# Binder changes across a strand and helix interface

The target is the molybdate transport system regulatory protein from an unclassified *Sarcina*; the sequence used may be one domain of it.

Target sequence: MDNLSSENKKGPLGTSVQVRLTAQDIIFGPGKAMLLEYIEATGSIQEACARMELSYSKGSRMIKKAEKQLGFRLLERRIGGSGGGGSRLTPEAKDLLKKYQALVQRVREDADKAFREIFLS

Starting binder sequence: MKIEINISVHYDPDRHRFRESPAPSVSIDLDPIRNDEELRRAIRREIRESFLELKRELIAFLRRQRQ

In silico complex, binder last:
Amino acid sequence: MDNLSSENKKGPLGTSVQVRLTAQDIIFGPGKAMLLEYIEATGSIQEACARMELSYSKGSRMIKKAEKQLGFRLLERRIGGSGGGGSRLTPEAKDLLKKYQALVQRVREDADKAFREIFLS
Amino acid sequence: MKIEINISVHYDPDRHRFRESPAPSVSIDLDPIRNDEELRRAIRREIRESFLELKRELIAFLRRQRQ
Repeated sequence: MDNLSSENKKGPLGTSVQVRLTAQDIIFGPGKAMLLEYIEATGSIQEACARMELSYSKGSRMIKKAEKQLGFRLLERRIGGSGGGGSRLTPEAKDLLKKYQALVQRVREDADKAFREIFLS
Repeated sequence: MKIEINISVHYDPDRHRFRESPAPSVSIDLDPIRNDEELRRAIRREIRESFLELKRELIAFLRRQRQ
């Protein structure tokens, strides 16, 4: 709110952080991580894409591009599943996602600490 | 392979709007990093430098808004 009665640098300050793994372009980041999380939760690429407001074809291309860049499969397909097949994460994808989430958490913790030290102290 | 980190500071008091101005993405090249401690130090250093620059920019913005 307005603080015209005194000059105060304190206000509704906040911070946000995004972390991406890159080489020549983005290999893995928040979008692909969220897509994999939804696939693990639902068992369905189609449902996961719907939750992210992505077409199935776009979501599928995101995964295939990441697989090519990473050099391993991210999804295992279940052929013949009811409703057009199911999907699940490969062991490699689960490991990648876990490591990425840990990295993101570490970066967020360091950013929160630096923000407090530099902006709020 | 690199880690790219984008940091944004949000400040929106009713009259003192600060357009969100994230520092440029910082990149940490993983090739020379040998262990977790080196990675942690690199991340902390780059994050701190980004916040110091953002703080300088925010202070300058707020001073202009008080004119």

No binding measurement stands behind anything below: structures, contacts and rankings alike are computed predictions.

## The helix's charged side and the strand edge

The first mutant has alanine in place of Arg44. On the binder's helix, Arg44 lies against the target's Asp110 and forms a salt bridge with it. The mutant ranks level with the starting design, which therefore remains the baseline; only a mutant that ranks higher replaces it. Ala44 has little more than a glancing contact with Asp110, while the binder's Glu4 gains a hydrogen bond to the target's Thr22. This salt bridge, at the helix surface, probably adds little to the predicted binding.

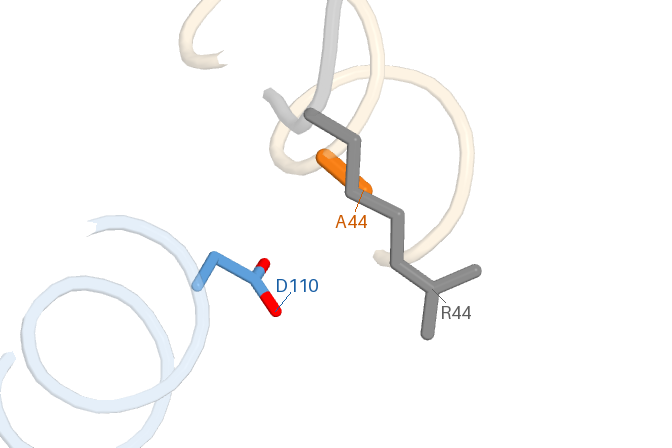
Alanine (orange) in place of the binder's Arg44 (gray), with the target's Asp110 in blue. Throughout, dashed lines are the polar contacts of just the one model drawn; the discussion ignores those that don't recur across predictions.

The next mutant combines three changes: alanine in place of Ser8, lysine in place of Arg48 and alanine in place of Leu58. Ser8 pairs with the target's Ser16, backbone to backbone. Arg48 forms a salt bridge with the target's Glu117 and lies on Ile118, and Leu58 rests on Phe119. Again the calculation shows no real difference from the baseline. Ala8 keeps its backbone pairing, which needs no particular side chain, but Lys48 loses the salt bridge and Ala58 has no lasting contact. Any individual gains or costs are hidden in the combined result.

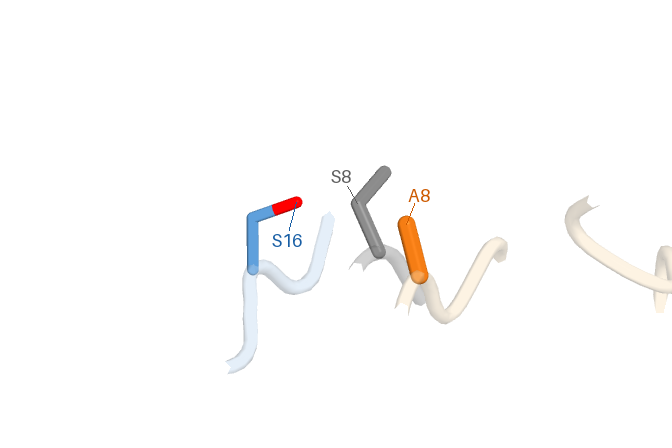
Alanine in place of the binder's Ser8, with the target's Ser16.

## Phe51 and the strand's greasy contacts

Another triple mutant has arginine in place of Met1, valine in place of Phe51 and valine in place of Ile59. Phe51 is the helix's broadest contact, touching the target's Thr15, Ala111, Ala114, Phe115, Ile118 and Phe119. Met1 only grazes Thr22 and Ile27, and Ile59 has no steady contact. The mutant ranks lower than the baseline. Val51 keeps only Ala114, Ile118 and Phe119, and the binder's Ile43 loses its contact with Val107. The smaller side chain may fill the space less well, but the other two changes could also contribute.

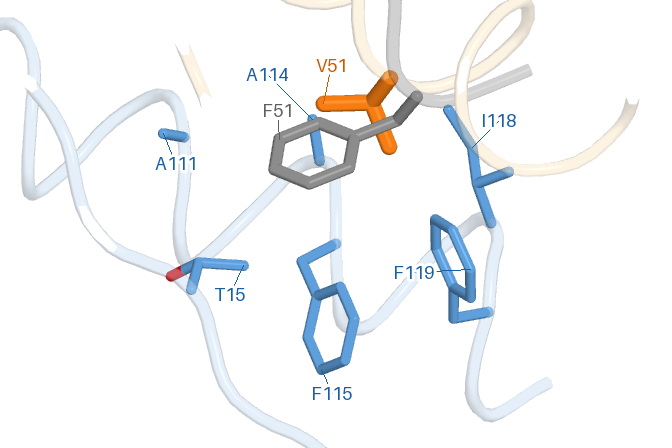
Valine in place of the binder's Phe51, with the target's Thr15, Ala111, Ala114, Phe115, Ile118 and Phe119.

Next come asparagine in place of Ile5, phenylalanine in place of Leu54 and alanine in place of Leu58. In the baseline, Ile5 sits on the target's Val107, Leu58 lies on Phe119 and Leu54 merely grazes Phe119. This combination is strongly disfavored by the calculation. The model no longer places the binder reliably, so new contacts cannot be described. Polar asparagine is a poor match for greasy Val107, a plausible contributor, though the three changes are not separated.

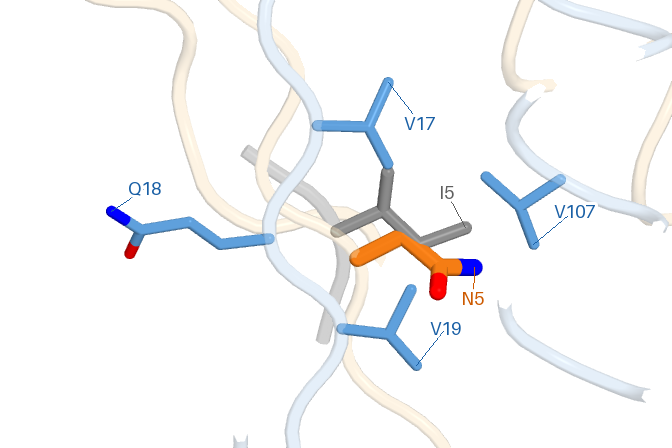
Asparagine in place of the binder's Ile5, with the target's Val17, Gln18, Val19 and Val107.

A further mutant has lysine in place of Ile3, glutamine in place of Arg40 and tryptophan in place of Ile59. Ile3 rests on the target's Leu103. Arg40 lies along Arg106 despite their matching charges, and Ile59 touches nothing steadily. The mutant ranks far lower than the baseline, and its placement is too uncertain for its contacts to be read. Putting a charged lysine beside Leu103 is one likely problem, but the blame cannot be assigned within the trio.

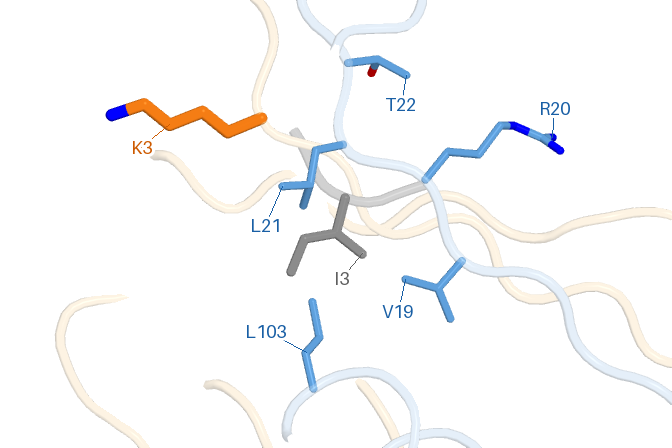
Lysine in place of the binder's Ile3, laid onto the earlier design's pose, with the target's Val19, Arg20, Leu21, Thr22 and Leu103.

## The middle of the helix

Here valine in place of Phe51 is the only change, made at the same broad contact with Thr15, Ala111, Ala114, Phe115, Ile118 and Phe119. The mutant ranks about level with the baseline. Val51 still meets Ala114, Ile118 and Phe119, while Ile43 again loses Val107. Valine is smaller but still greasy, which may be enough in this design; the lost contacts alone would have suggested a cost.

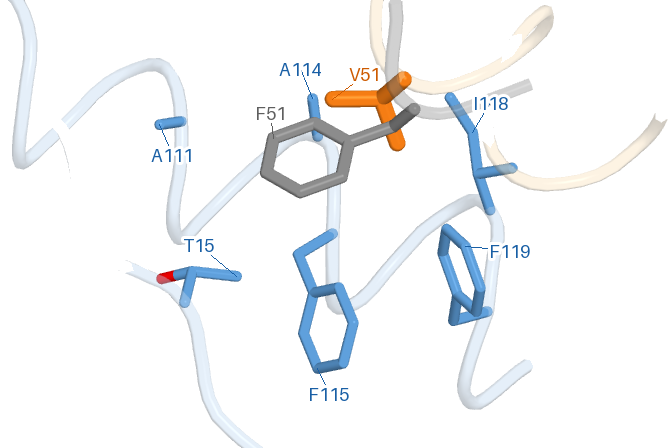
Valine as the single change at the binder's Phe51, with the target's Thr15, Ala111, Ala114, Phe115, Ile118 and Phe119.

One helical turn earlier, valine takes the place of Ile47, which rests on the target's Asp110 and Ala111. The calculation scarcely distinguishes this mutant from the baseline. Val47 keeps both contacts, although the neighboring Arg44 loses its salt bridge with Asp110. The two side chains are alike in character and close in size, which probably explains the tie.

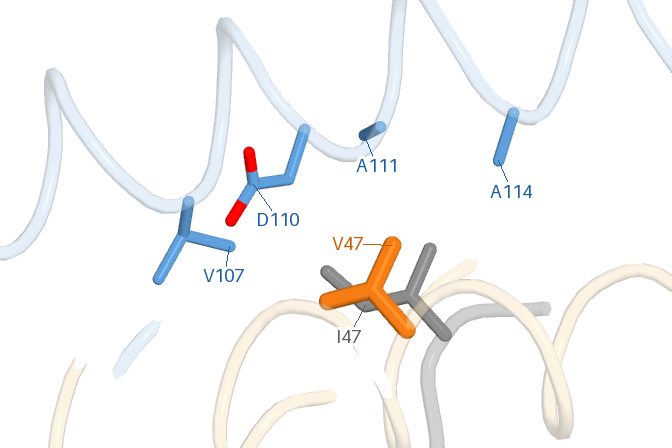
Valine in place of the binder's Ile47, with the target's Val107, Asp110, Ala111 and Ala114.

## Along the binder's first strand

Asparagine in place of Ile3 is a single change at the residue that covers the target's Leu103. It is heavily disfavored by the calculation, and the binder's predicted placement becomes unreliable. With no other change involved, the drop belongs to this substitution. A polar side chain is probably unsuited to the greasy surface of Leu103.

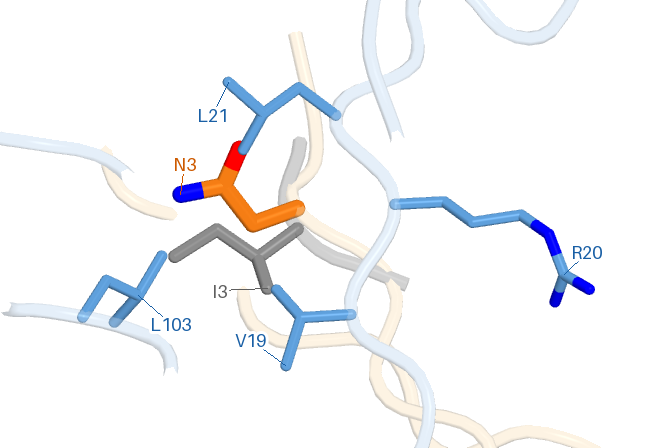
Asparagine in place of the binder's Ile3, with the target's Val19, Arg20, Leu21 and Leu103.

The next mutant has threonine in place of Ser8, serine in place of His10 and tyrosine in place of Lys55. Ser8 and His10 pair through their backbones with the target's Ser16 and Gly14. His10 also lies over Gly14, Thr15 and Ser16 and hydrogen-bonds to Ser16, while the side chain of Lys55 hydrogen-bonds to the backbone of Ile118 and covers Ile118 and Phe119. This mutant ranks higher, and all three changes pass into the new baseline. Both backbone pairings remain, Thr8 adds a backbone hydrogen bond to Thr15, and Tyr55 still covers Ile118 and Phe119. An aromatic ring may suit that greasy patch better than a charged lysine, but the three contributions cannot be separated.

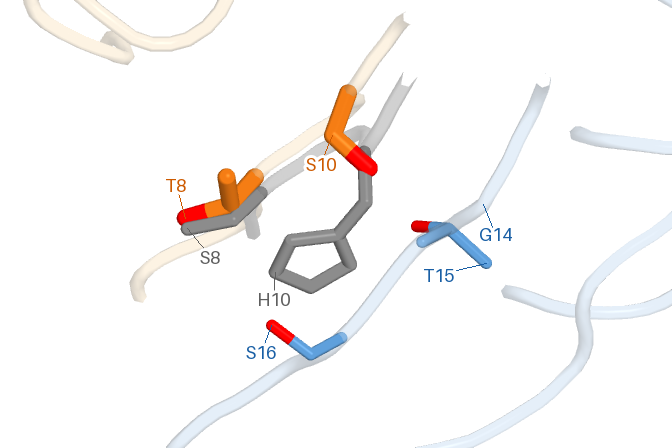
Serine in place of the binder's His10 and threonine in place of Ser8, with the target's Gly14, Thr15 and Ser16.

## Phe51 and the strand's far end

On this baseline, valine in place of Phe51 is tested alone. Phe51 now touches the target's Ala111, Ala114, Phe115 and Phe119. The mutant ranks lower. Val51 reaches Ala114, Ile118 and Phe119 but misses Ala111 and Phe115. Loss of the larger aromatic surface is a reasonable explanation, though the contacts do not show why the same change made no difference in the starting design.

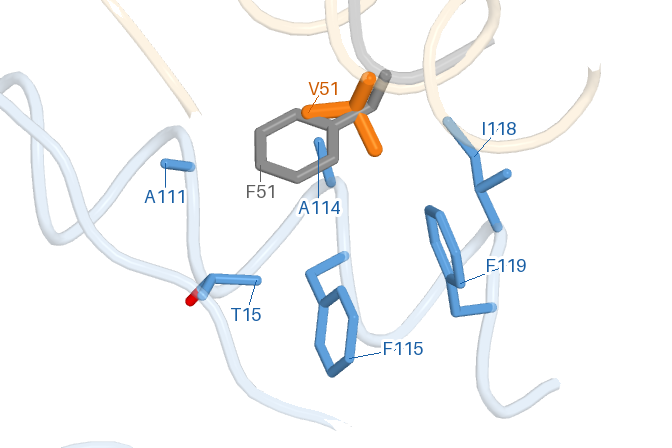
Valine in place of the binder's Phe51, with the target's Thr15, Ala111, Ala114, Phe115, Ile118 and Phe119.

Three changes follow together: leucine in place of Asp12, asparagine in place of Pro13 and asparagine in place of Ile43. Asp12 pairs backbone to backbone with the target's Pro12, Pro13 brushes the same residue, and Ile43 sits on Val107. The mutant falls far below the baseline, without a dependable placement from which to read contacts. Polar asparagine facing Val107 may contribute, but the result does not isolate it.

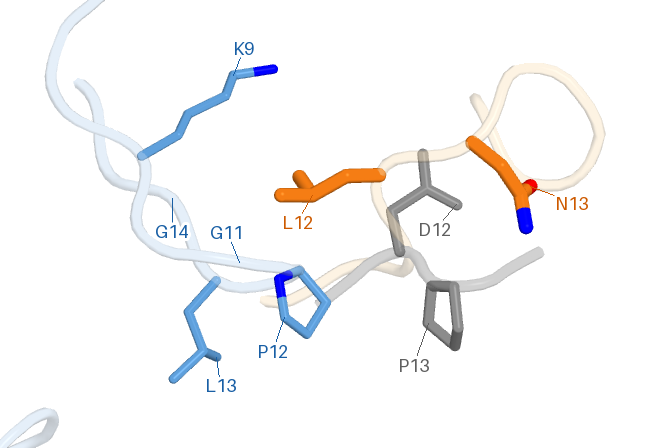
Leucine in place of the binder's Asp12 and asparagine in place of Pro13, laid onto the earlier design's pose, with the target's Lys9, Gly11, Pro12, Leu13 and Gly14.

Alanine in place of Pro13 is then tried alone, where proline has only a slight contact with the target's Pro12. The calculation favors this mutant, and Ala13 joins the baseline alongside Thr8, Ser10 and Tyr55. The contact with Pro12 remains slight, and the binder's Asn6 loses a hydrogen bond to Arg20, so the contacts do not explain the gain. Relief from proline's rigid backbone is one possibility.

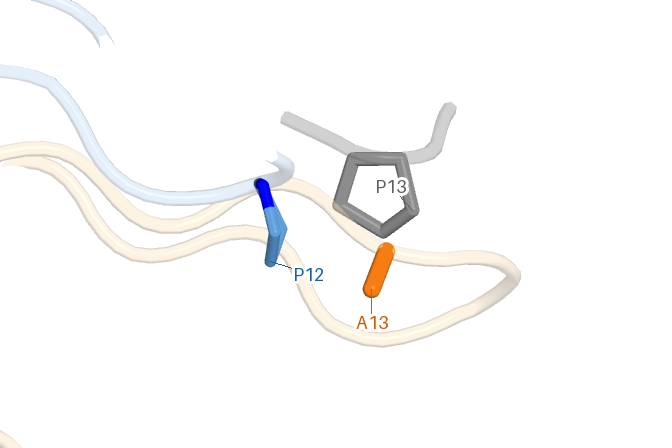
Alanine in place of the binder's Pro13, with the target's Pro12.

Back near the strand's start, alanine replaces Glu4, which pairs with the target's Arg20 through its backbone and lies against Thr22. The ranking hardly moves. Ala4 keeps the backbone pairing but loses the contact with Thr22, suggesting that the glutamate side chain adds little here.

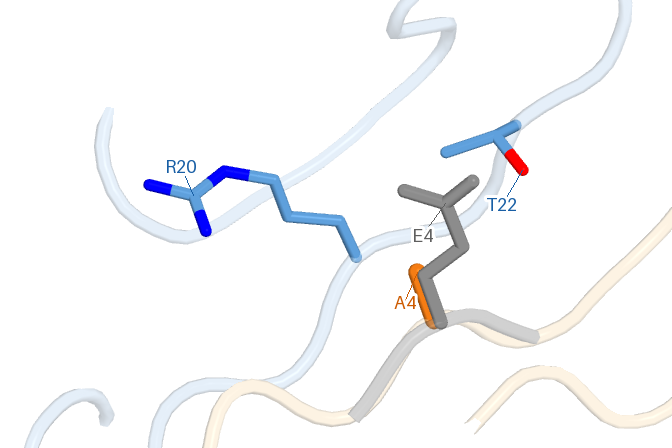
Alanine in place of the binder's Glu4, with the target's Arg20 and Thr22.

## Helix shape, Phe51 and strand position 8

This mutant has proline in place of Arg40, valine in place of Ile47 and alanine in place of Leu54. Arg40 lies along the target's Arg106, Ile47 covers Val107, Asp110 and Ala111, and Leu54 grazes Phe119. The mutant ranks far lower than the baseline. Pro40 only skims Arg106 and Asp110, Val47 loses Val107, and the binder's Asp36 loses its salt bridge with Arg106. Proline commonly disrupts helices, a likely problem here, but its effect is not isolated.

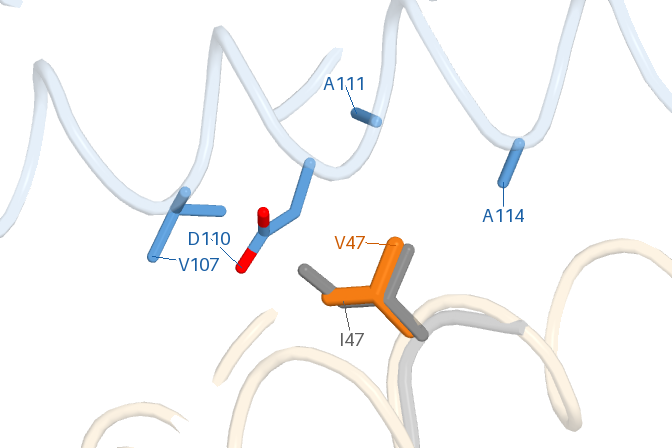
Valine in place of the binder's Ile47, with the target's Val107, Asp110, Ala111 and Ala114.

Valine in place of Phe51 now meets the baseline containing Ala13. Here Phe51 touches the target's Thr15, Ala111, Ala114, Phe115 and Phe119. The change is strongly disfavored. Val51 holds Ala114, Ile118 and Phe119, but contact with Thr15, Ala111 and Phe115 disappears, as does Thr8's backbone hydrogen bond to Thr15. The smaller side chain probably leaves this greasy region less well covered.

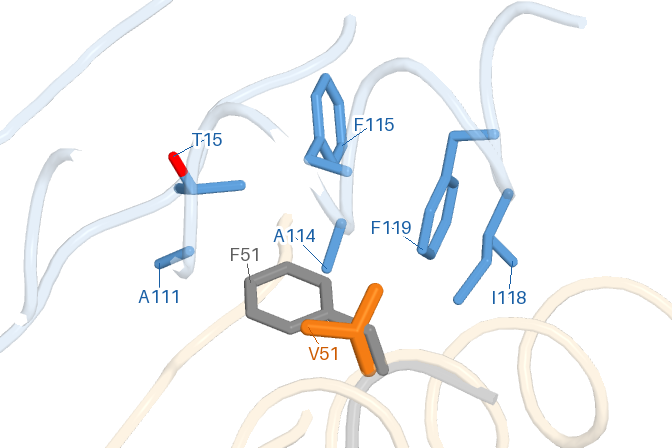
Valine in place of the binder's Phe51, with the target's Thr15, Ala111, Ala114, Phe115, Ile118 and Phe119.

At position 8, tyrosine replaces Thr8, whose backbone hydrogen-bonds to both Thr15 and Ser16 of the target. The mutant drops far below the baseline. Tyr8 keeps the pairing with Ser16 but loses the bond to Thr15. Elsewhere, the binder's Val9 comes away from Phe119 and Arg48 from Ile118. Tyrosine's bulk may disturb how the strand and helix sit together.

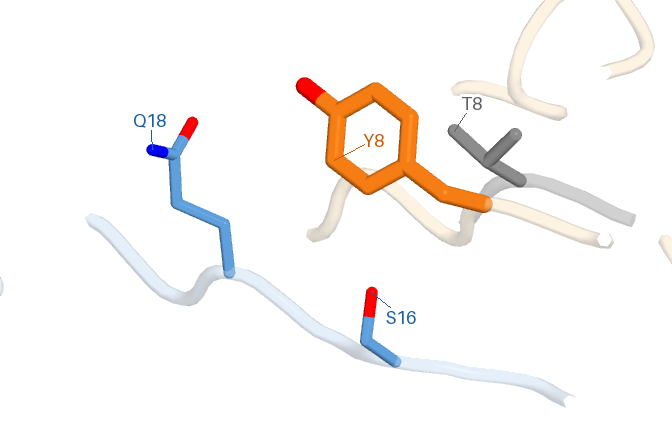
Tyrosine in place of the binder's Thr8, with the target's Ser16 and Gln18.

## Position 3 and its partners

Valine in place of Ile3 is a single, modest reduction in size at the contact with the target's Leu103. It leaves the ranking essentially unchanged. Val3 still covers Leu103, consistent with a need for a greasy side chain rather than isoleucine specifically.

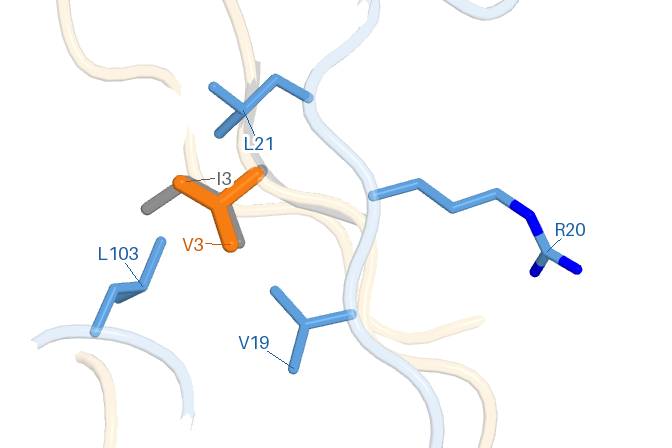
Valine in place of the binder's Ile3, with the target's Val19, Arg20, Leu21 and Leu103.

Next, valine in place of Ile3 is combined with proline in place of Arg40 and alanine in place of Leu54. The old residues touch Leu103, Arg106 and, only lightly, Phe119. This mutant ranks far lower. Val3 keeps Leu103, but Pro40 barely meets Arg106 and Asp36 again loses its salt bridge there. Since valine at position 3 is neutral alone, suspicion falls on the other two changes, with proline in a helix the more obvious concern.

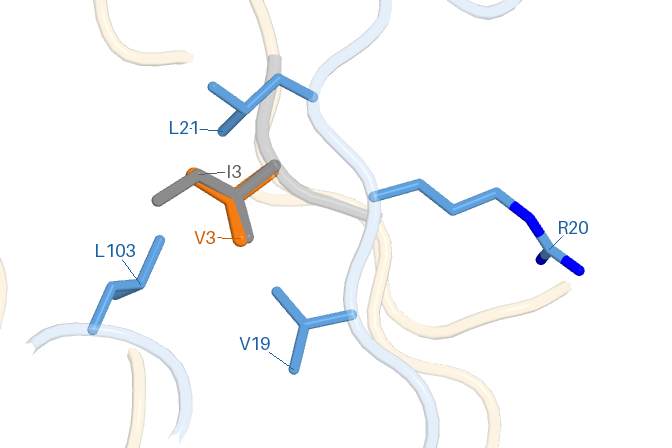
Valine in place of the binder's Ile3, from the mutant that also changes Arg40 and Leu54, with the target's Val19, Arg20, Leu21 and Leu103.

The last mutant has valine in place of both Ile3 and Ile7, and alanine in place of Arg44. Ile3 covers Leu103, Ile7 lightly touches Thr15, Ser16 and Val17, and Arg44 forms the salt bridge with Asp110. The mutant and the baseline rank about equally. Val3 keeps its contact and Val7 settles on Val17, while Ala44 loses the salt bridge and Ile47 loses Val107. The valines preserve the strand's greasy character, which may help explain the tie.

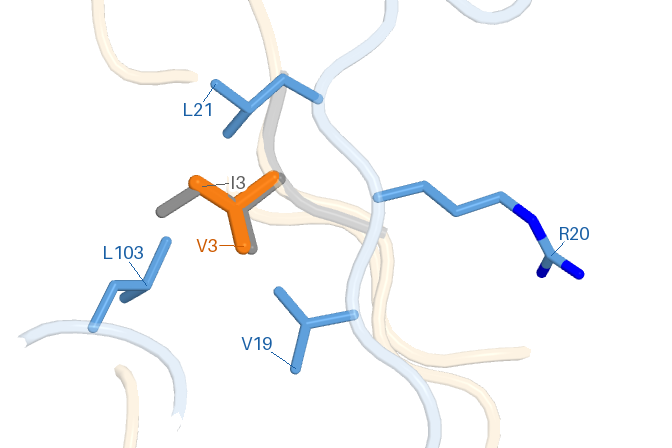
Valine in place of the binder's Ile3, from the mutant that also changes Ile7 and Arg44, with the target's Val19, Arg20, Leu21 and Leu103.

## The final design

The best design is the baseline with Thr8, Ser10, Ala13 and Tyr55, and it ranks far higher than the starting design.

Final binder sequence: MKIEINITVSYDADRHRFRESPAPSVSIDLDPIRNDEELRRAIRREIRESFLELYRELIAFLRRQRQ

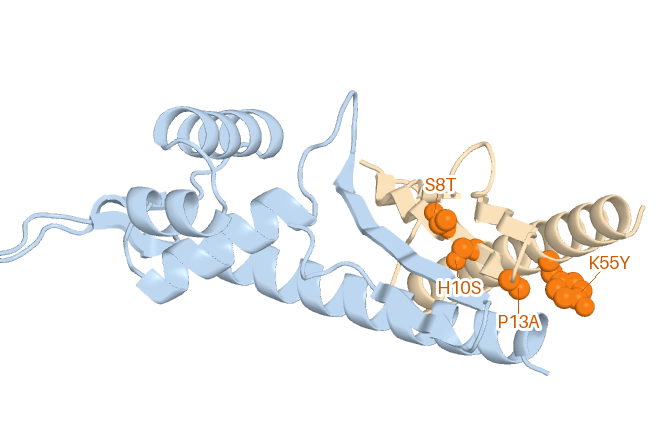
The whole final complex, with the target in pale blue, the binder in pale orange and the side chains that differ from the start as orange spheres.

## What this target wants from a binder

The predictions favor a binder strand that pairs by backbone with the target's residues 12 to 22, and a helix that covers its greasy helical surface. Position 3 needs a greasy side chain against Leu103: isoleucine and valine rank alike, while asparagine alone is very costly. Ile5 and Ile43 both meet Val107, and keeping them greasy is sensible, though asparagine there was tested only alongside other changes.

Phenylalanine is the safest choice at position 51. Valine matches it in the starting design but costs more as the design improves, so a substitution's effect depends on its background. Tyrosine at position 55 and serine at position 10 belong to a favored combination, without separate proof for either. Position 8 accepts small side chains, with threonine in the final design, but not tyrosine. At position 13, alanine is favored over proline.

Some contacts matter less than they appear to. Alanine is tolerated at positions 4 and 44, and valine at position 47, despite lost contacts. The clearest things to avoid are a polar asparagine against Leu103 and a bulky tyrosine at position 8. Proline at position 40 is also best avoided, although it was never tested without alanine at position 54.